# Fitting a nanobody to a bacterial MerR-type protein

The target is a bacterial HTH merR-type domain-containing protein, possibly just one domain of it. Every structure and affinity judgment here is a prediction, with no binding experiment behind it.

Target sequence: MKRYSIDTLIEILDVRPSFIKRLEQAEIILPMVQGKETFYTEYDIGMLLLAKDLKEMGINLAGIEVILEMRERMLTIRKEADDILYRLLKYIYENIKKDRRRWKTHER

Starting nanobody (VHH): EVQLVESGGGLVQPGGSLRLSCAASGVYGNPPYGGWFRQAPGKGREFVATHSSKGNNYRTNYADSVKGRFTISRDNAGNSVYLQMNSLRAEDTAVYYCLFIAYVYTGDLLAYVYWGQGTQVTVSS

Computed backbone of the complex, before any changes:
């Protein structure tokens, strides 16, 4: 997992430190803290890029917050659906496996 | 799968020039950012330059130590990033790494940072 400093984000993305601070205050990006060091991940870069794109489209910070909160809710729903699907597929696979064993036993 | 291929490094005399190239394959669309970092022996990785895509207004950013000497560019498709290095100095000696930031559509991630393996630039008389 790659770790990035705030200076690296500022340099790569050419954003003002105040923009990152506003996003942190809004909990749009959440730096990780380990000891005295603060760092960011690729998840934070993606969120920052999306927030920057929305700002450049003329969407104010309040609107950006709503859009990103809606995205997070959609991802949560997708994760729940994926988990349900995984459990269903596992159940189906196990029943197919049982049917194959029964079939082979009868054919012997 | 994404692969970055760097080229153009080598040995050059002070005051000389080199052009680094980095070609990306397997990246969807036009990556929002491409750029270069460098790492001298015994030092941490240092920012050199970044170039944004059309969707980010074609902005460039340079480290103060290279402004006026280095020029970053991208091709129209954005799959390649270039670094023209002029007026090279001994302190520019480093392994230069290209990077791309690309949008991804898997899991929770919106973007991923891809790094090259590096190309050596040596500036000595």
């Amino acid at each position: 997992m790659k770790r990035y400093s705030i200076d690296t984000l500022i340099e790569i993305l050419d954003v003002r430190p105040s923009f990152i601070k506003r996003l942190e205050q809004a909990e749009i990006i959440l730096p990780m803290v380990q000891g005295k060091e603060t760092f960011y991940t690729e998840y934070d870069i993606g969120m920052l890029l999306l927030a920057k794109d929305l700002k450049e489209m003329g969407i104010n910070l309040a609107g950006i917050e709503v859009i990103l909160e809606m995205r997070e809710r959609m991802l949560t729903i997708r994760k729940e659906a994926d988990d349900i699907l995984y459990r269903l597929l596992k159940y189906i696979y196990e029943n197919i496996k049982k049917d194959r064993r029964r079939w082979k036993t009868h054919e012997r | 799968e994404v692969q970055l291929v760097e080229s153009g490094g080598g040995l050059v005399q002070p005051g000389g020039s080199l052009r680094l190239s980095c070609a990306a394959s397997g990246v969807y669309g036009n990556p929002p950012y491409g750029g270069w970092f460098r790492q001298a022996p015994g030092k941490g990785r240092e920012f050199v330059a970044t170039h944004s895509s059309k969707g980010n207004n074609y902005r460039t950013n340079y480290a103060d130590s290279v402004k006026g000497r280095f020029t970053i560019s991208r091709d129209n498709a954005g799959n390649s990033v270039y670094l023209q290095m002029n007026s090279l100095r001994a302190e520019d000696t480093a392994v230069y790494y290209c990077l791309f930031i690309a949008y991804v559509y898997t899991g929770d991630l919106l973007a991923y940072v891809y790094w090259g393996q590096g190309t050596q630039v040596t500036v000595s008389s």

Residues are numbered sequentially along each chain, without an antibody numbering scheme.

The starting nanobody sits on a mostly helical surface. Its Y33, F37, T50 and I101 gather around the target's I12, while R59 in CDR2 forms a salt bridge with the target's D14. CDR3 runs along the helix containing the target's Y43 to D53 and reaches across to R71 and R78. Each trial makes mutations in the template, meaning the best design so far, and is compared with it.

## 1. G107S

G107S lowers predicted affinity. In the template, this CDR3 glycine hydrogen bonds through its backbone to the target's R78, but the mutant cannot be placed with confidence. Serine has the same backbone groups, so the cost may lie in the loop shapes that glycine allows.

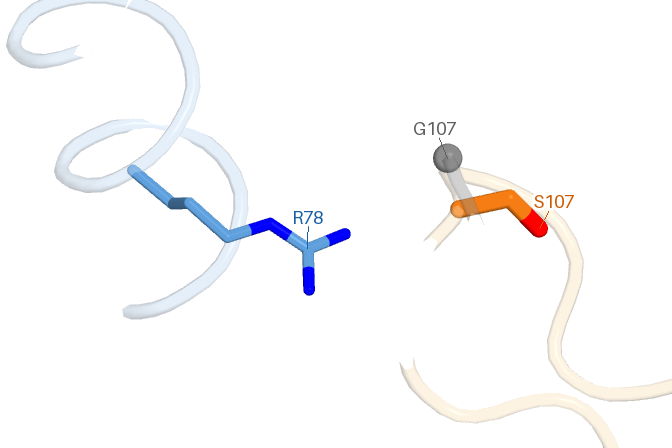
G107S near the target's R78, with the old side chain in gray, the new one in orange and target residues in blue. The close-ups each come from a single predicted structure, whose polar contacts are dashed; the text goes by what most predictions agree on, which may be fewer bonds.

## 2. L110A

With L110A, predicted affinity is far lower. The CDR3 leucine nestles against the target's G46, M47, L50 and R71, and the alanine variant has no reliable binding mode. A methyl group probably leaves too much of this largely nonpolar surface uncovered.

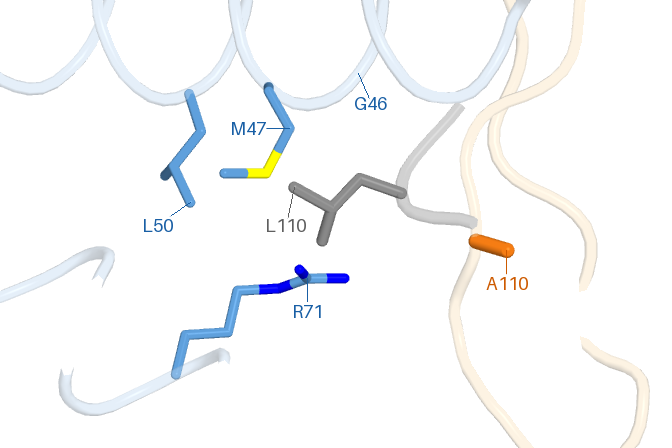
L110A, laid onto the template's pose, with the target's G46, M47, L50 and R71.

## 3. N56T, L109Q, Y112A

N56T, L109Q and Y112A together give a predicted gain and become the template. In CDR3, Q109 trades the leucine's contact with the target's Y43 for a hydrogen bond to E42, which A112 only grazes where the tyrosine lay against it. An amide plausibly suits that carboxylate, though no mutation is isolated. CDR2 position 56 makes no lasting contact either way, and the binder's D108 loses a salt bridge to the target's K79.

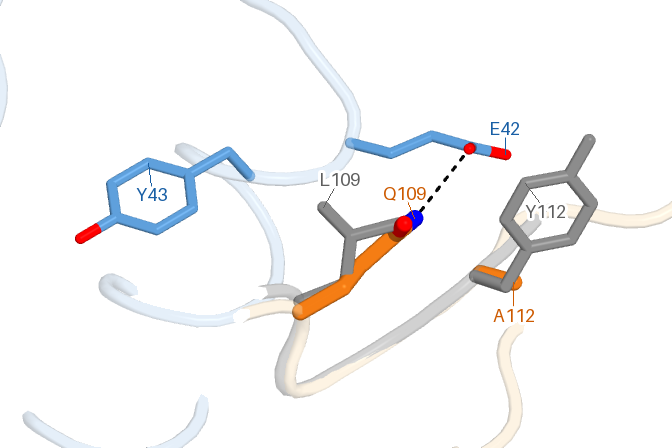
L109Q and Y112A beside the target's E42 and Y43.

## 4. S52I, K54S, Y103K

S52I, K54S and Y103K leave predicted affinity about the same, and the template stays. In CDR2, I52 gains contact with the target's L13 and D14, while position 54 shifts from brushing D53 to brushing E56. In CDR3, K103 replaces a hydrogen bond to the target's D53 with a salt bridge. These additions may be offset by losses at the binder's I101, Q109 and V113.

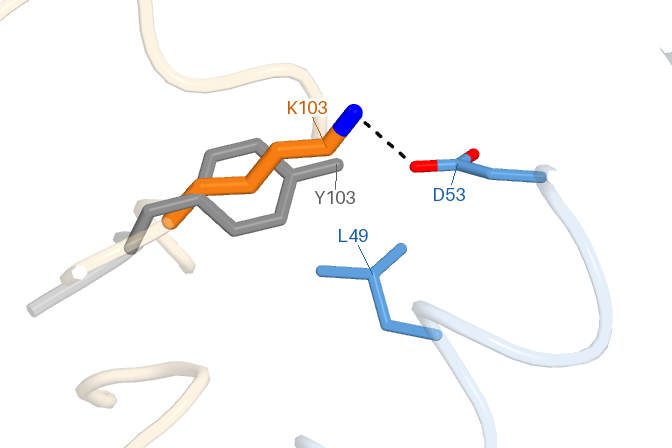
Y103K with the target's L49 and D53.

## 5. P32V, G55L

P32V with G55L brings a predicted loss. CDR1 gives up the proline's faint contact with the target's L49, and the new CDR2 leucine only skims M57. The binder's T50, R59 and N61 lose their polar links to the target's I12, D14 and E11, suggesting that the binder has shifted.

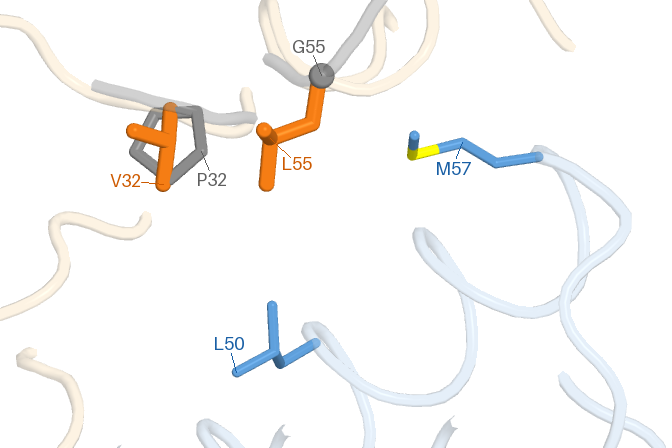
P32V and G55L near the target's L50 and M57, with the old binder laid onto the new pose.

## 6. G55N, L110W, Y114E

Predicted affinity falls sharply with G55N, L110W and Y114E. No dependable pose emerges, so blame is hard to assign. The set enlarges a well-seated leucine, removes a CDR2 glycine and puts an acid where a CDR3 tyrosine grazed the target's K2.

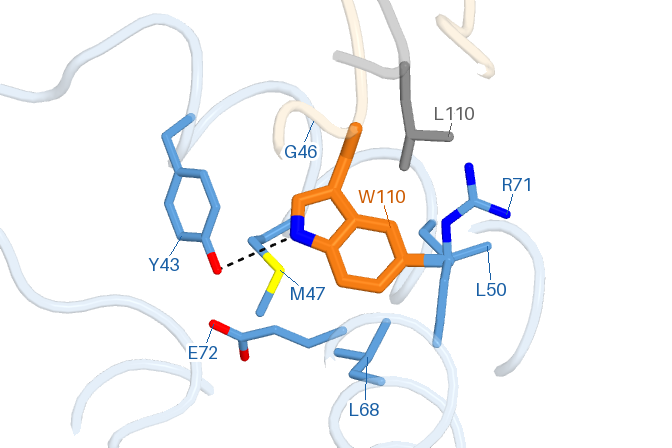
L110W among target residues including G46, M47, L50 and R71.

## 7. T56M, R59E

T56M and R59E produce essentially no predicted change and are not kept. Reversing the charge at binder position 59 swaps the salt bridge to the target's D14 for one to K52, but leaves the glutamate near the acidic D14 and E56. The new methionine reaches the target's K52 and D53, while the binder's Y103 loses its bond to D53. These effects may roughly cancel.

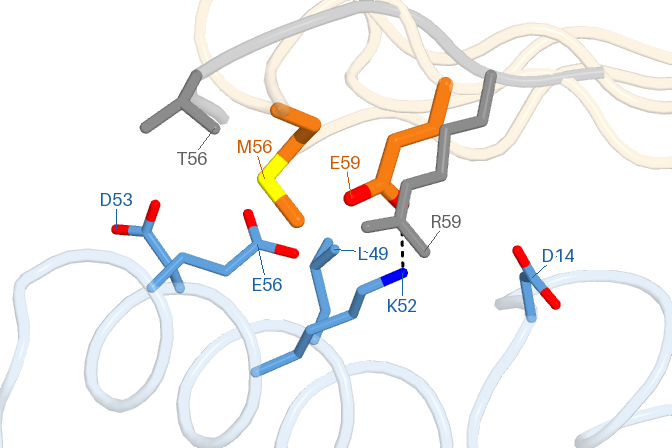
R59E and T56M with the target's D14, K52, D53 and E56.

## 8. A111L

A111L causes a large predicted loss. This CDR3 alanine lightly touches the target's E42, G46 and L49, and the leucine variant has no trustworthy pose. Extra bulk so close to the helix probably disturbs the seating of neighboring loop residues.

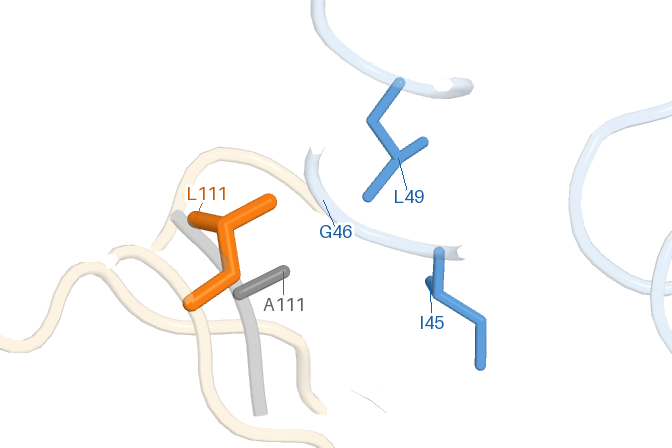
A111L facing the target's I45, G46 and L49.

## 9. G55T, L99K

Predicted affinity is much lower for G55T with L99K, and the pose becomes uncertain. L99, at the base of CDR3, sits at the edge of the target's I12, an unpromising place for a charge. The CDR2 glycine goes too, however, so either mutation could be responsible.

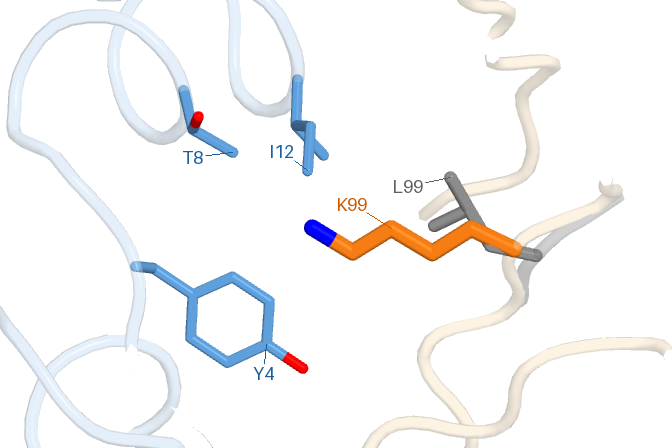
L99K, laid onto the template's pose, near the target's Y4, T8 and I12.

## 10. G55L

G55L alone gives a large predicted loss. The glycine has no steady contact with the target, yet the mutant cannot be confidently placed, so contacts offer no explanation. CDR2 may need a backbone turn that glycine makes easily, which would also fit the losses in the sets containing asparagine or threonine here.

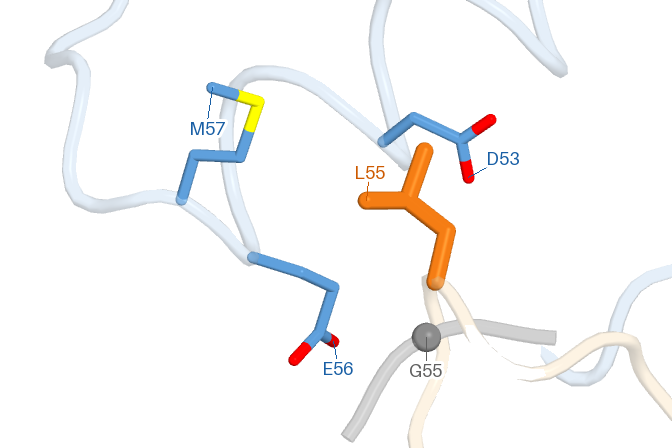
G55L near the target's D53, E56 and M57.

## 11. K54G, L110W

K54G and L110W lower predicted affinity. The tryptophan meets the same target residues as the leucine (G46, L50 and R71), and G54 merely brushes E56 where the lysine brushed D53. The binder's D108 regains the target's K79 but loses its backbone bond to R71, while T50 and N61 lose contacts with I12 and E11. The larger ring may displace the binder, though the new glycine could contribute.

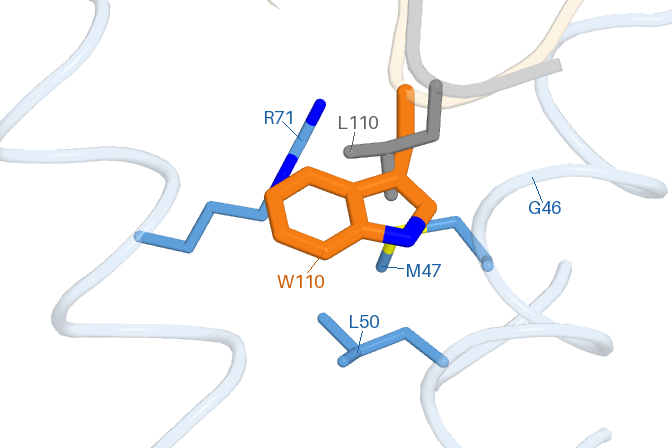
L110W against the target's G46, M47, L50 and R71.

## 12. Y33T

Y33T raises predicted affinity and is carried forward. The CDR1 tyrosine spanned the target's I12, L13 and L49 and hydrogen bonded to L13 and K52. Threonine concentrates on I12, touching it and bonding to its backbone.

The binder's T50 moves from the target's I12 to the E11 backbone, which N61 releases, and the backbone of binder S53 finds the target's K52. The smaller side chain seems to let both loops settle into a better arrangement.

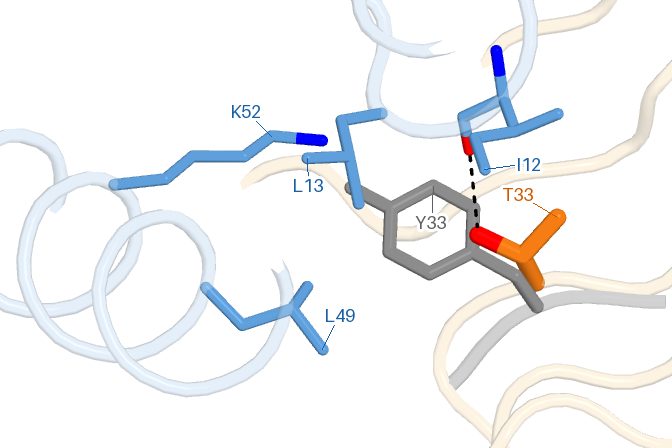
Y33T with the target's I12, L13, L49 and K52.

## 13. G55L, I101V, Y103K

Combining G55L, I101V and Y103K yields a steep predicted loss. In CDR3, the shorter V101 keeps the target's I12 but no longer reaches I45, which binder A111 now meets. K103 retains L49 and forms a salt bridge with D53, while L55 only skims the target. The binder's T33 loses I12 and P32 loses L49, a disruption of CDR1 that may outweigh the new charge pair.

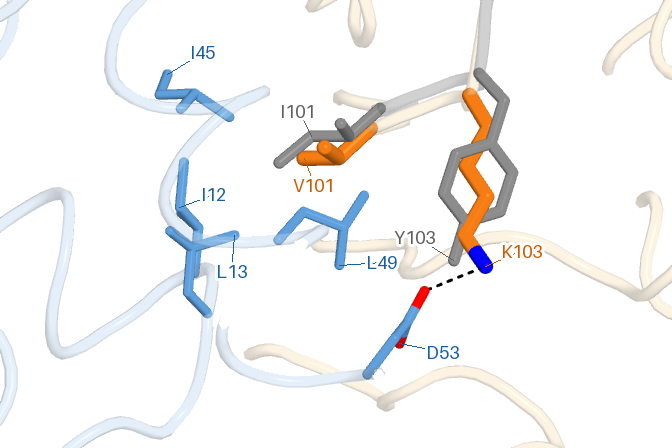
I101V and Y103K with the target's I12, L13, I45, L49 and D53.

## 14. S52F, K54S

S52F and K54S deliver a predicted gain and join the template. Where serine 52 hardly met the target, phenylalanine lies across I12, L13 and D14. S54 replaces the lysine's salt bridge to the target's E56 with a hydrogen bond, and binder S53 lets go of the target's K52. Covering nonpolar surface is a plausible source of the gain, but the mutations are not separated.

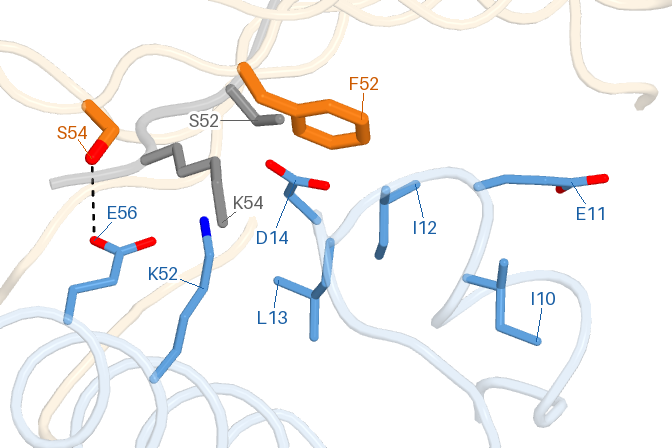
S52F and K54S with the target's I10 to D14, K52 and E56.

## 15. F52I, G55L, Y103K

Predicted affinity is lower with F52I, G55L and Y103K. Isoleucine keeps the target's L13 and D14 but misses I12, and K103 gains a salt bridge to D53 while losing L49. L55 now rests on the target's D53 and M57 and bonds through its backbone to E56. Despite other new hydrogen bonds, the binder's P32 and T33 again lose their hold, which may matter more.

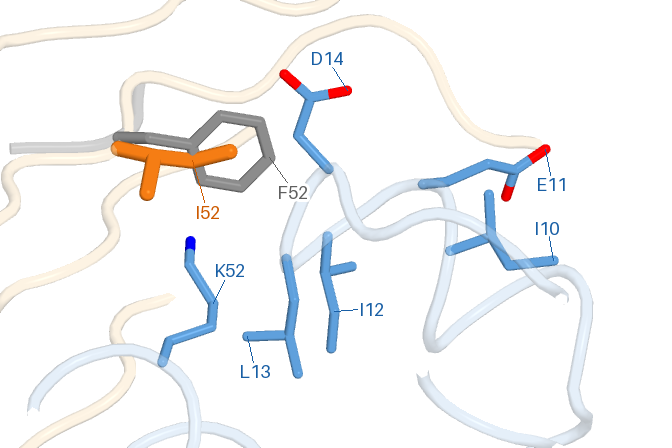
F52I beside the target's I10 to D14 and K52.

## 16. F52Q

F52Q results in a predicted loss. Glutamine still touches the target's L13 and D14 and adds hydrogen bonds to K52 and the I12 backbone. However, the ring's packing on I12 disappears, as do the binder's T33 contacts with I12 and T50 bond to E11. This site appears to prefer a broad nonpolar face to an amide that may compete with its neighbors.

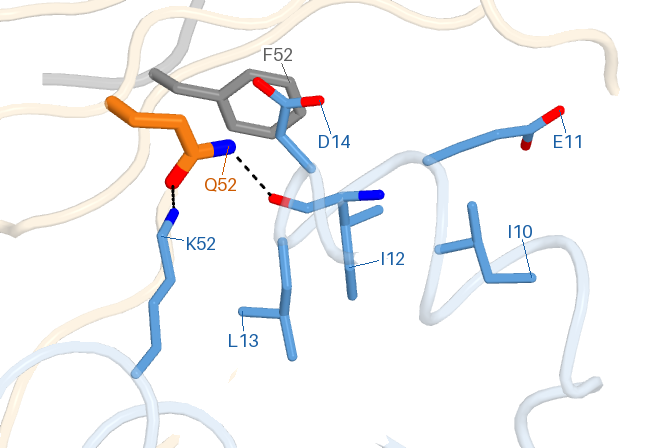
F52Q with the target's I10 to D14 and K52.

## 17. S54G, G107Y, A111Y

S54G, G107Y and A111Y reduce predicted affinity. G54 gives up the bond to the target's E56, while Y107 settles against L75. Y111 lies on the target's G46 and L49 and bonds to D53, but the binder's Y103 loses both L49 and D53, and P32 loses L49. The new tyrosine seems mostly to displace existing partners, although its own effect is not isolated.

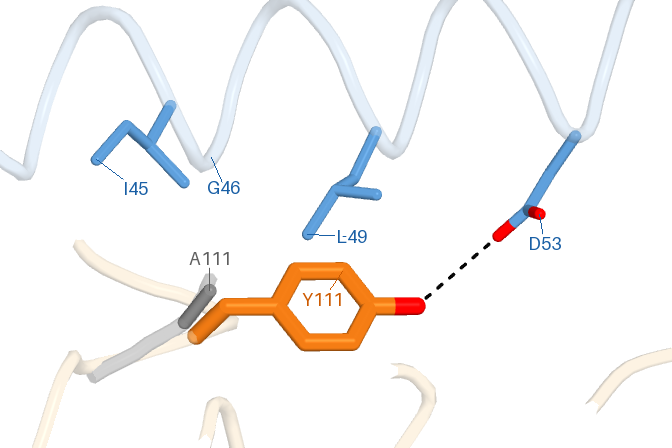
A111Y against the target's I45, G46, L49 and D53.

## 18. P32V, Y58V

P32V with Y58V gives a predicted loss. Valine 32 meets the target's L49 just as proline did, and CDR2 position 58 has no lasting contact before or after. The binder's T33 no longer presses against the target's I12, but the contacts explain little else, and loop shape may be involved.

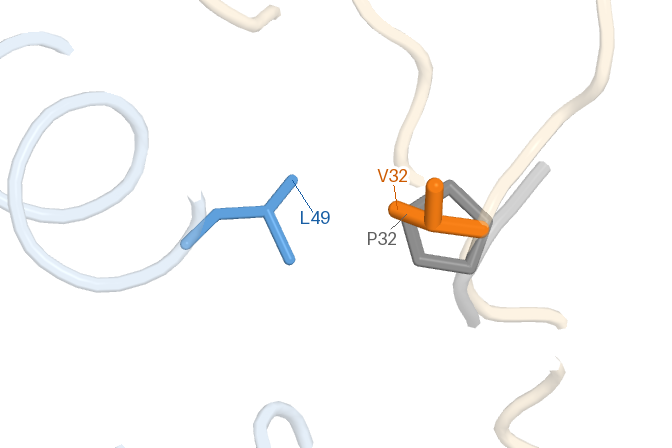
P32V next to the target's L49.

## The resulting design

The best design comes from trial 14 and carries Y33T, S52F, K54S, N56T, L109Q and Y112A. Its predicted affinity is far higher than that of the start, with moderate confidence in the modelled interface.

Final sequence: EVQLVESGGGLVQPGGSLRLSCAASGVYGNPPTGGWFRQAPGKGREFVATHFSSGTNYRTNYADSVKGRFTISRDNAGNSVYLQMNSLRAEDTAVYYCLFIAYVYTGDQLAAVYWGQGTQVTVSS

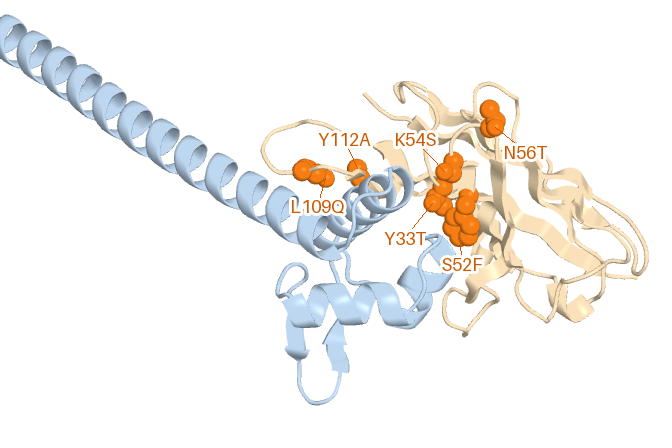
The final complex, with the target in pale blue, the binder in pale orange and side chains that differ from the start as orange spheres.

## What this target wants

The predictions favor a close, largely nonpolar fit around the target's I12, supplied by binder F37, F52, L99 and I101, with T33 and T50 bonding to the backbone of I12 and E11. Threonine is preferred to tyrosine at binder position 33, and phenylalanine to glutamine at 52.

Along the central helix, they favor leucine at binder position 110 against the target's G46, M47, L50 and R71, with a small alanine beside it at 111. Binder P32 and Y103 cover the target's L49, and V113 meets Y4 and E42.

The target's acids take polar partners in the best model: binder R59 for D14, Q109 for E42, Y103 for D53 and S54 for E56. None of these is tested alone, and no set that adds a salt bridge through K103 or E59 brings a predicted gain.

The predictions argue against shrinking binder L110, enlarging A111, or replacing G55 and G107. They also disfavor new contacts that come at the cost of T33's hold on the target's I12.